# Minibinder design against a pyridoxamine 5'-phosphate oxidase family protein

The target is a pyridoxamine 5'-phosphate oxidase family protein from Xanthomonadales.

Target sequence: MSDPDRSEHIRKLAGLIEDVDIAMLTTIGPDGRLVSRPLGTQEVEFDGDLWFATGADSGKVAEIRANPHVNVAYASPSKNVYVSVAGIASIVDDREKIERFWSPAMKIYFPEGKDDPNLRLIRVGAQSAEYWDGPGSAVGKALYLATAAVTGDAGAMSDNERIDLS

Starting binder sequence: RKLSKESRLMIIPYFMFESEIEQKARASSGSGAEEREIAELRERLADYEAYLEEHMKKHGITEEEMEAYR

Modelled complex:
Amino acid sequence: MSDPDRSEHIRKLAGLIEDVDIAMLTTIGPDGRLVSRPLGTQEVEFDGDLWFATGADSGKVAEIRANPHVNVAYASPSKNVYVSVAGIASIVDDREKIERFWSPAMKIYFPEGKDDPNLRLIRVGAQSAEYWDGPGSAVGKALYLATAAVTGDAGAMSDNERIDLS
Amino acid sequence: RKLSKESRLMIIPYFMFESEIEQKARASSGSGAEEREIAELRERLADYEAYLEEHMKKHGITEEEMEAYR
Repeated sequence: MSDPDRSEHIRKLAGLIEDVDIAMLTTIGPDGRLVSRPLGTQEVEFDGDLWFATGADSGKVAEIRANPHVNVAYASPSKNVYVSVAGIASIVDDREKIERFWSPAMKIYFPEGKDDPNLRLIRVGAQSAEYWDGPGSAVGKALYLATAAVTGDAGAMSDNERIDLS
Repeated sequence: RKLSKESRLMIIPYFMFESEIEQKARASSGSGAEEREIAELRERLADYEAYLEEHMKKHGITEEEMEAYR
């Protein structure tokens, strides 16, 4: 059963990032440093996941596999819109997804086309976002996008954060 | 004017790739392997450039409109 608030938040975020052509993806490097780089956005409408093309041998792929927590930032100075998305990334080598997202422009980076052996997708499952969408706003607004996190049952078996077993 | 998303997806990656080549060429030590790599990248850019020019003609996009996305 879908959460009505989540659907509304997805639609809001989709509108905020709709016309942004480049996003900054931040990953966690092996020494704990945060590393960012620009990635081209896709034409696909946001539905809870963000998608990017990448090379399998890139440093960001290794970083995501080691630590999947990422940030995706969008900036639209002309609209005075800025968005910071916190999410969980994974590397996708799925033929159907690659063909769905393939565009002719990707051939410049992947000369063997949609069958290029180096071509991978990054999937970012958005968990939350903070955004600024107006003149002079210094205070971000939050969008909660994840379904309630399912952690291991250790906390539930411990009852609450402050659990006393009697 | 703001070009369509389809056209922006054709133009912006071209400029990004071009910039990457320029940065790599400036950082190059001039070794034969690095020079061959840069030459291959320039050839790939040139092949894409022809494809991009055809798209621009088809959609009536001027060089000035394209350059706005550099």

All structures and binding effects here are computed predictions, and none is an experimental finding.

## Contacts along the binder's helices

Binder L9, in the first helix, rests against target E43, while binder A68 makes no lasting target contact. Would L9M with A68E be a gain or a loss for binding? Neither one, by prediction, so the starting binder remains the parent sequence. M9 lies against target D21 and G40 instead, and E68 stays clear of the target. Binder R8 and R44 each lose a polar contact, which may offset any benefit.

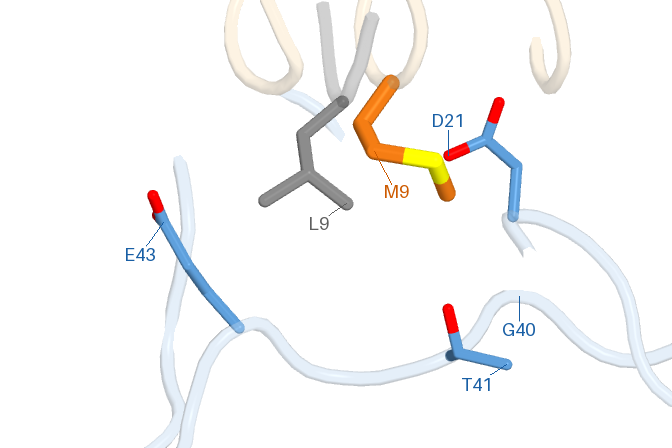
L9M near target D21, G40, T41 and E43, with the old side chain gray, the new one orange and target residues blue. In every panel, a dashed line is a polar contact in that particular model; the description keeps to bonds found in a majority of the models.

Binder I12 touches target D21 and I22. Binder R44, in the second helix, hydrogen-bonds to the backbone of target I108 and leans on I108 and P111. Is I12E with R44K likely to strengthen binding? No, it is predicted to weaken it greatly, and the design is dropped. No reliable bound arrangement emerges. E12 would put a negative charge beside target D21 and hydrophobic I22, a plausible clash, though K44 may contribute.

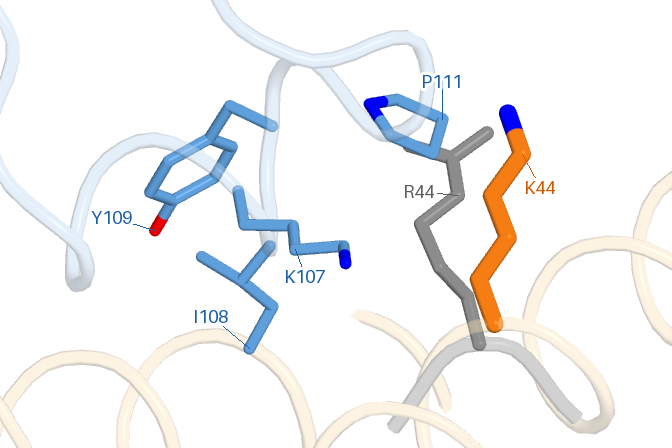
R44K near target K107, I108, Y109 and P111.

Binder F17 covers target I108 and Y109, and its backbone hydrogen-bonds to Y109. Could F17D, with R44F beside target P111, weaken the interaction? Yes, a severe weakening is expected, and the parent sequence stays. The binder's placement becomes uncertain. Aspartate probably suits this hydrophobic patch poorly, and phenylalanine cannot donate arginine's side-chain hydrogen bond.

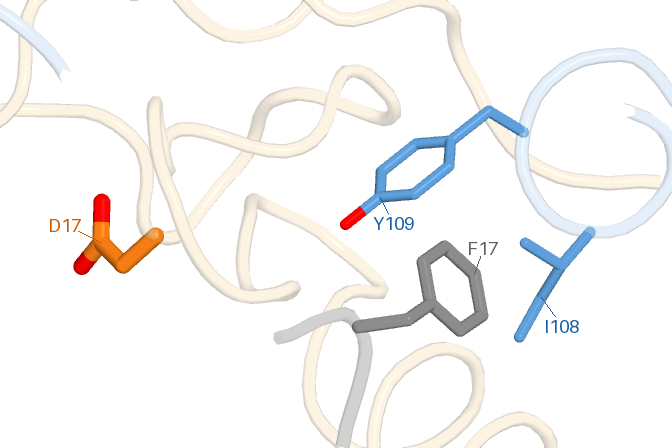
F17D, laid onto the parent sequence's pose, near target I108 and Y109.

Binder K2, in the opening loop, forms a salt bridge with target D19, and binder R8 bridges to both D19 and D21. If you tried K2E with R8L, what outcome would you anticipate? A steep predicted decline, so neither is kept. The complex cannot be modelled with confidence. One positive charge is reversed and another removed opposite two aspartates, which likely turns attraction into repulsion.

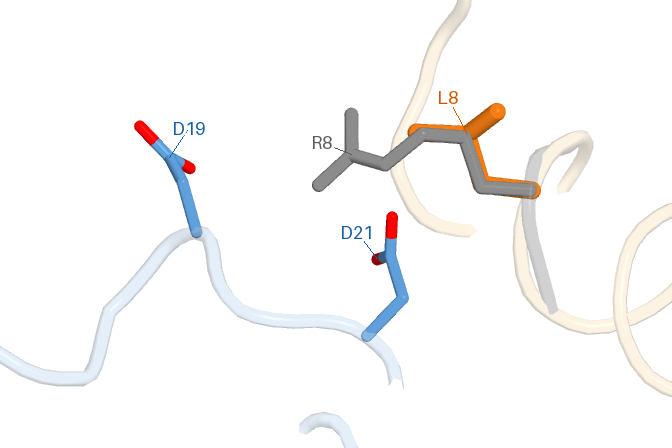
R8L, laid onto the parent sequence's pose, near target D19 and D21.

Binder Y51 lies against target P104, and binder F17 against I108 and Y109. Does F17L with Y51H hurt or help binding? It hurts in the prediction, and the design is set aside. No dependable binding geometry is found. Leucine stays hydrophobic but may lack the broad face of phenylalanine, although the effect of H51 cannot be separated out.

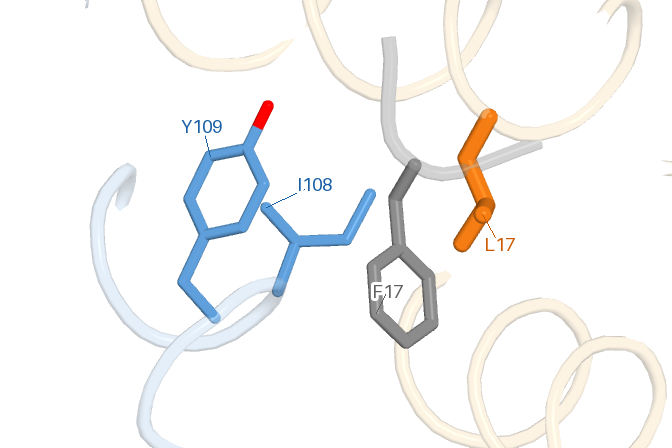
F17L near target I108 and Y109.

If F17T and Y51W replaced those same rings, which touch target I108, Y109 and P104, would you call the result a stronger or weaker binder? Much weaker, as modelled, and the parent sequence stands. The docking is again uncertain. Small, polar threonine probably leaves the patch uncovered, and tryptophan could crowd its surroundings. Every replacement of F17 fares badly, though none comes alone.

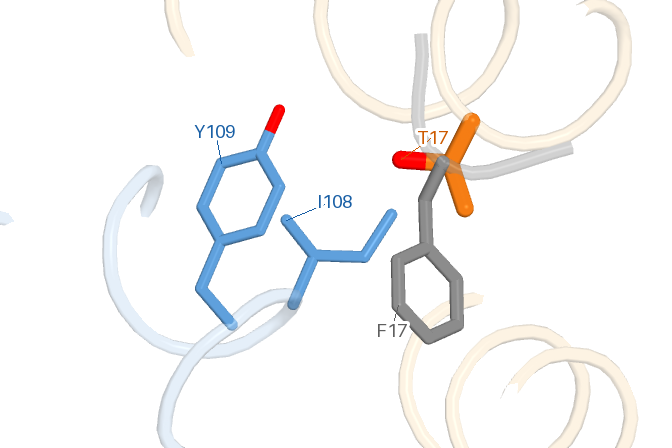
F17T near target I108 and Y109.

## Around target P104 to P111

Binder M10 only grazes target A105, while binder Y48 sits on A105 and I108. Would M10Q with Y48V be a gain or a loss? Neither is predicted, so the parent sequence is unchanged. Q10 reaches target P104, and V48 touches P104, A105 and I108. Binder F17, L41 and L45 add contacts nearby, but F17 loses its backbone hydrogen bond. Position 48 apparently can manage without a ring.

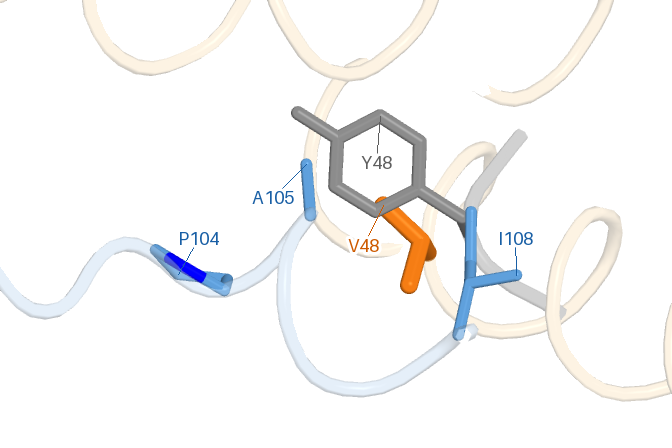
Y48V near target P104, A105 and I108.

Binder R26 has no stable contact with the target, whereas R44 engages target I108 and P111. Is R26A with R44Q likely to strengthen binding? No, the prediction is weaker binding, and both are discarded. The bound position is unresolved. Since R26 lies outside the interface, the shorter, uncharged Q44 is the likelier cause, though an indirect effect of A26 is possible.

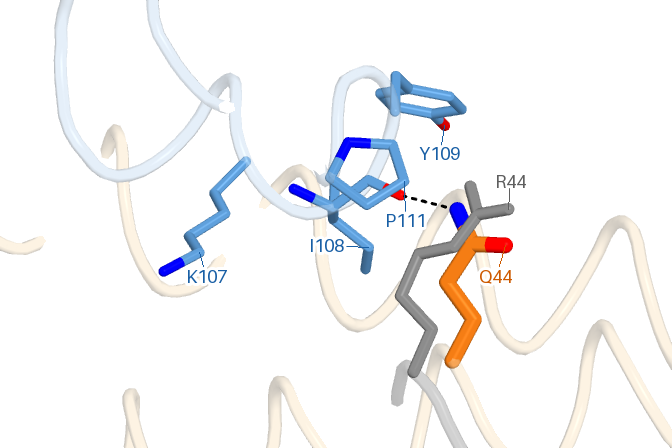
R44Q near target K107, I108, Y109 and P111.

Could R8Q with R44Q weaken the interaction, given that binder R8 pairs with target D19 and D21, and R44 with the I108 backbone? Yes, the predicted loss is large, and the design is dropped. No trustworthy complex results. The fall exceeds that of the previous R44Q design, suggesting that the charge on R8 matters in its own right.

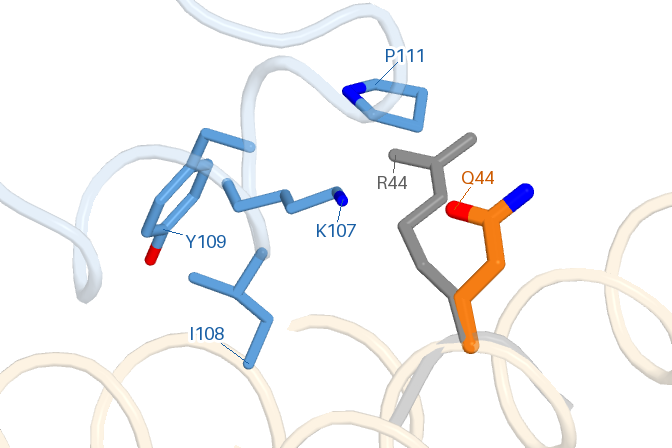
R44Q, laid onto the parent sequence's pose, near target K107, I108, Y109 and P111.

Binder R44 and Y48 both touch target I108, with Y48 also covering A105. What would you anticipate from R44E with Y48R? A sharp decline in computed binding, so the parent sequence stays. The binder finds no well-defined position. E44 would face a backbone carbonyl with no hydrogen to donate, and R48 would bring charge onto a nonpolar surface. Either could be costly.

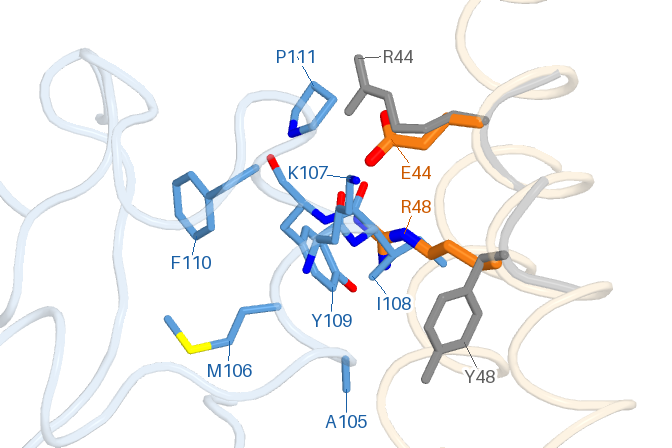
R44E and Y48R, laid onto the parent sequence's pose, near the target stretch from A105 to P111.

Binder P13, within the first helix, touches target A105, and binder Y48 meets A105 and I108. Does P13N with Y48F hurt or help? It helps greatly in the prediction, and this design becomes the parent sequence. N13 hydrogen-bonds to the backbone of target A105 and rests on Y109, while F48 lies against K107 and I108. Neighbouring contacts shift too: binder E6 reaches target P104, L9 moves from E43 to D21, and R8 loses its bridge to D19. The new hydrogen bond and the removal of a helix-straining proline may explain the gain, but neither mutation is tested alone.

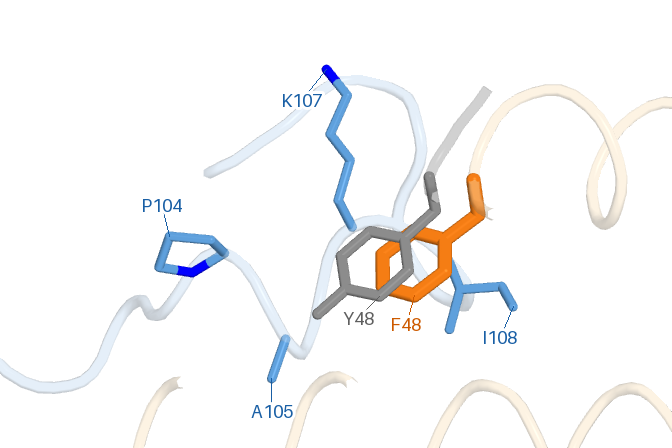
Y48F near target P104, A105, K107 and I108.

## Binder position 44 and the second helix

In this parent sequence, binder R44 touches only target P111, and K2 still pairs with target D19. Would K2R with R44Q make a stronger or weaker binder? Weaker, by prediction, and it is not kept. R2 only brushes D19, and binder K5 loses a contact with target Q42. Q44 keeps P111 and hydrogen-bonds to the I108 backbone, which apparently does not make up for the lost salt bridge or arginine.

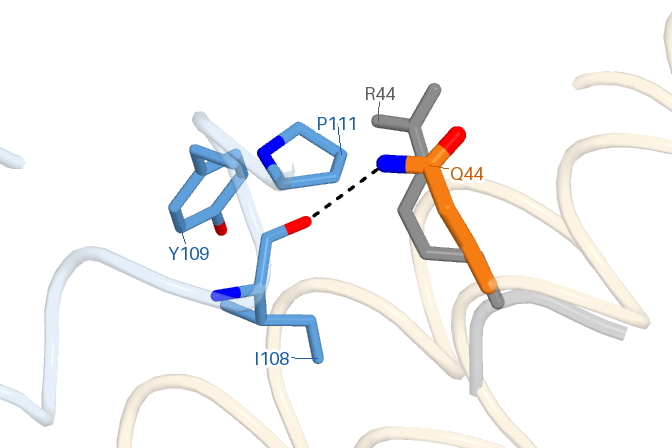
R44Q near target I108, Y109 and P111.

Binder K58 makes no consistent target contact. Would K58E, with R44Q beside target P111, be a gain or a loss? A predicted loss, leaving the parent sequence in place. Q44 again adds the hydrogen bond to target I108, and E58 stays off the interface. The contacts do not explain the decline, although both mutations make the binder more negative.

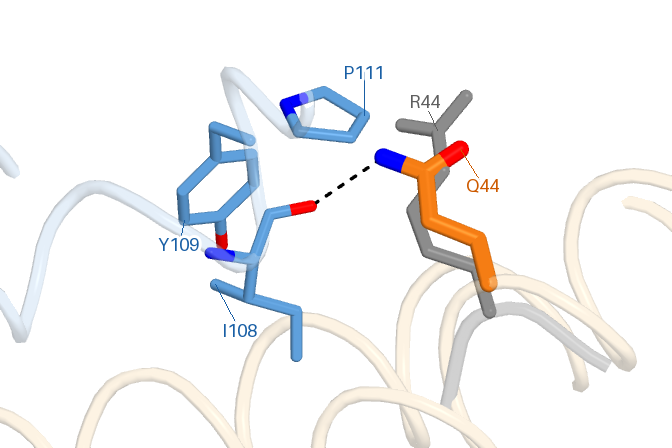
R44Q near target I108, Y109 and P111.

Binder F48 leans on target K107 and I108, while binder E53 has no regular target partner. Is F48Y with E53D likely to strengthen binding? No, it is predicted to be neutral, and F48 and E53 stay. Y48 keeps the same contacts, D53 makes none, and binder R44 regains contact with target I108. The hydroxyl seems to matter little, which points to N13 as the main source of the earlier gain.

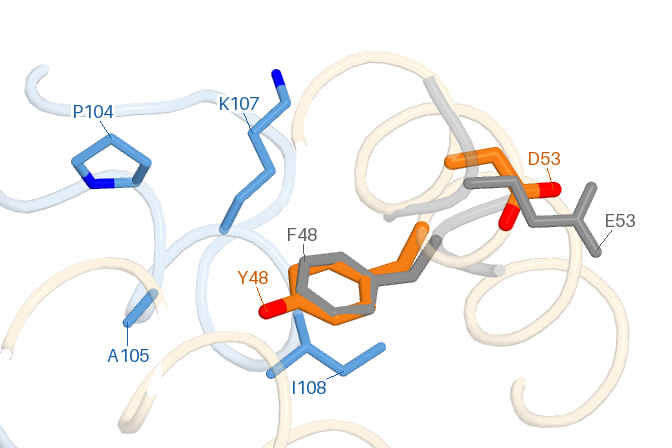
F48Y and E53D near target P104, A105, K107 and I108.

Binder R44 rests on target P111, and binder L45 just skims I108. Could R44L with L45D weaken the interaction? Yes, a large loss is predicted, and both are discarded. L44 and D45 make the same contacts as before, so these offer no explanation. Aspartate may disturb the binder's helix or sit poorly beside hydrophobic target I108, and losing the arginine may add to the cost.

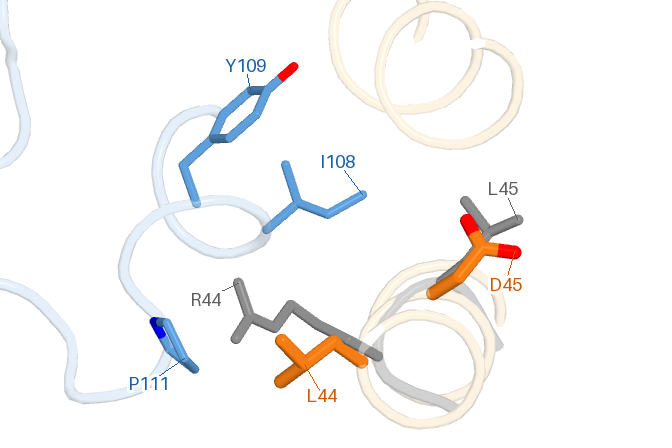
R44L and L45D near target I108, Y109 and P111.

## Near target D19, G40, P104 and K107

Binder L9 now touches target D21, and binder Y51 lies against P104 and K107. What would you anticipate from L9M with Y51E? A predicted improvement, and this design becomes the parent sequence. E51 forms a salt bridge with target K107, and M9 extends to G40 while keeping D21. Binder E20 and F48 also gain contacts with target Y109 and A105, respectively. Because the earlier design containing L9M was neutral, the charge pair is the likelier cause, though it is not isolated.

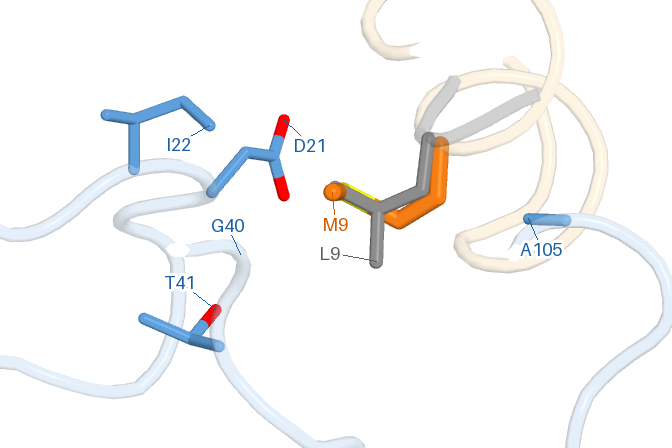
L9M near target D21, I22, G40, T41 and A105.

Binder E6 touches target P104, and R44 touches P111. Does E6L with R44Q hurt or help? Neither, as modelled, so the parent sequence holds. L6 keeps the P104 contact, and Q44 keeps P111 while hydrogen-bonding to the I108 backbone. Leucine may suit the proline and remove enough negative charge to offset Q44, or this parent sequence may simply depend less on R44.

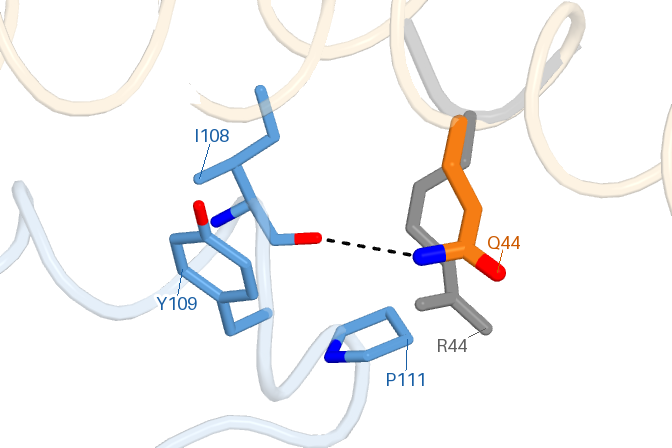
R44Q near target I108, Y109 and P111.

Binder K2 forms its salt bridge with target D19, and K58 remains away from the interface. Would K2R with K58E give a stronger or weaker binder? Neither; predicted binding is comparable, and they are not adopted. R2 hydrogen-bonds to the D19 backbone instead, and E58 makes no lasting contact. This tolerance suggests that R44Q drove the earlier losses when paired with each, although the parent sequence differed then.

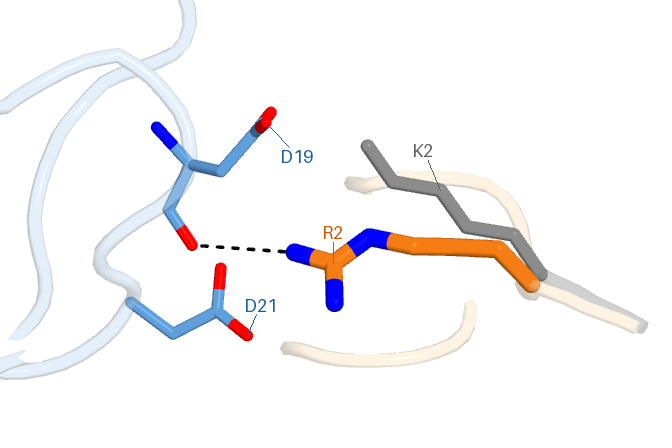
K2R near target D19 and D21.

## What this target wants from a binder

The best design carries L9M, P13N, Y48F and Y51E. It is predicted to bind far better than the starting binder, with a confidently modelled interface.

Final binder sequence: RKLSKESRMMIINYFMFESEIEQKARASSGSGAEEREIAELRERLADFEAELEEHMKKHGITEEEMEAYR

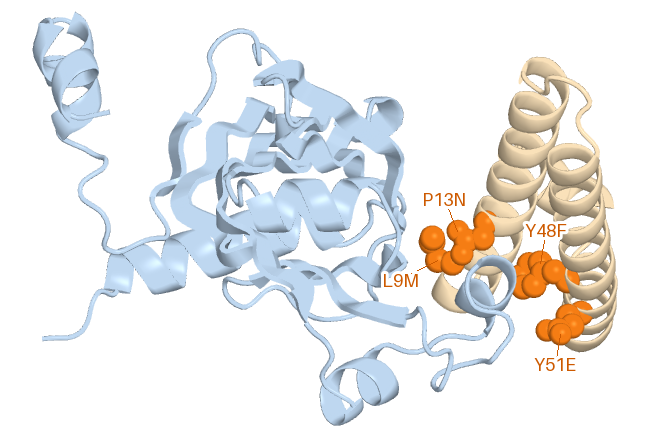
The final complex, with the target pale blue, the binder pale orange and side chains that differ from the start as orange spheres.

The predictions favor positive side chains facing target D19 and D21, supplied by binder K2, K5 and R8. Beside them, nonpolar binder M9, I12 and M16 cover the target's strand residues G40, I22 and P38.

At the target helix from P104 to Y109, they favor phenylalanine at binder position 17 and an uncharged, hydrophobic residue at 48, where phenylalanine, tyrosine and valine all appear workable. Polar partners complete this patch: binder N13 for the target A105 backbone, E20 for Y109 and E51 for K107. Arginine is the safest choice at binder position 44, beside target P111, since no design replacing it improves.

The predictions argue against removing the charge at binder position 8, shrinking F17, placing acids at 12, 17, 44 or 45, putting arginine at 48 and, probably, keeping proline at 13. Because the mutations all come in pairs, these preferences for individual positions remain inferences.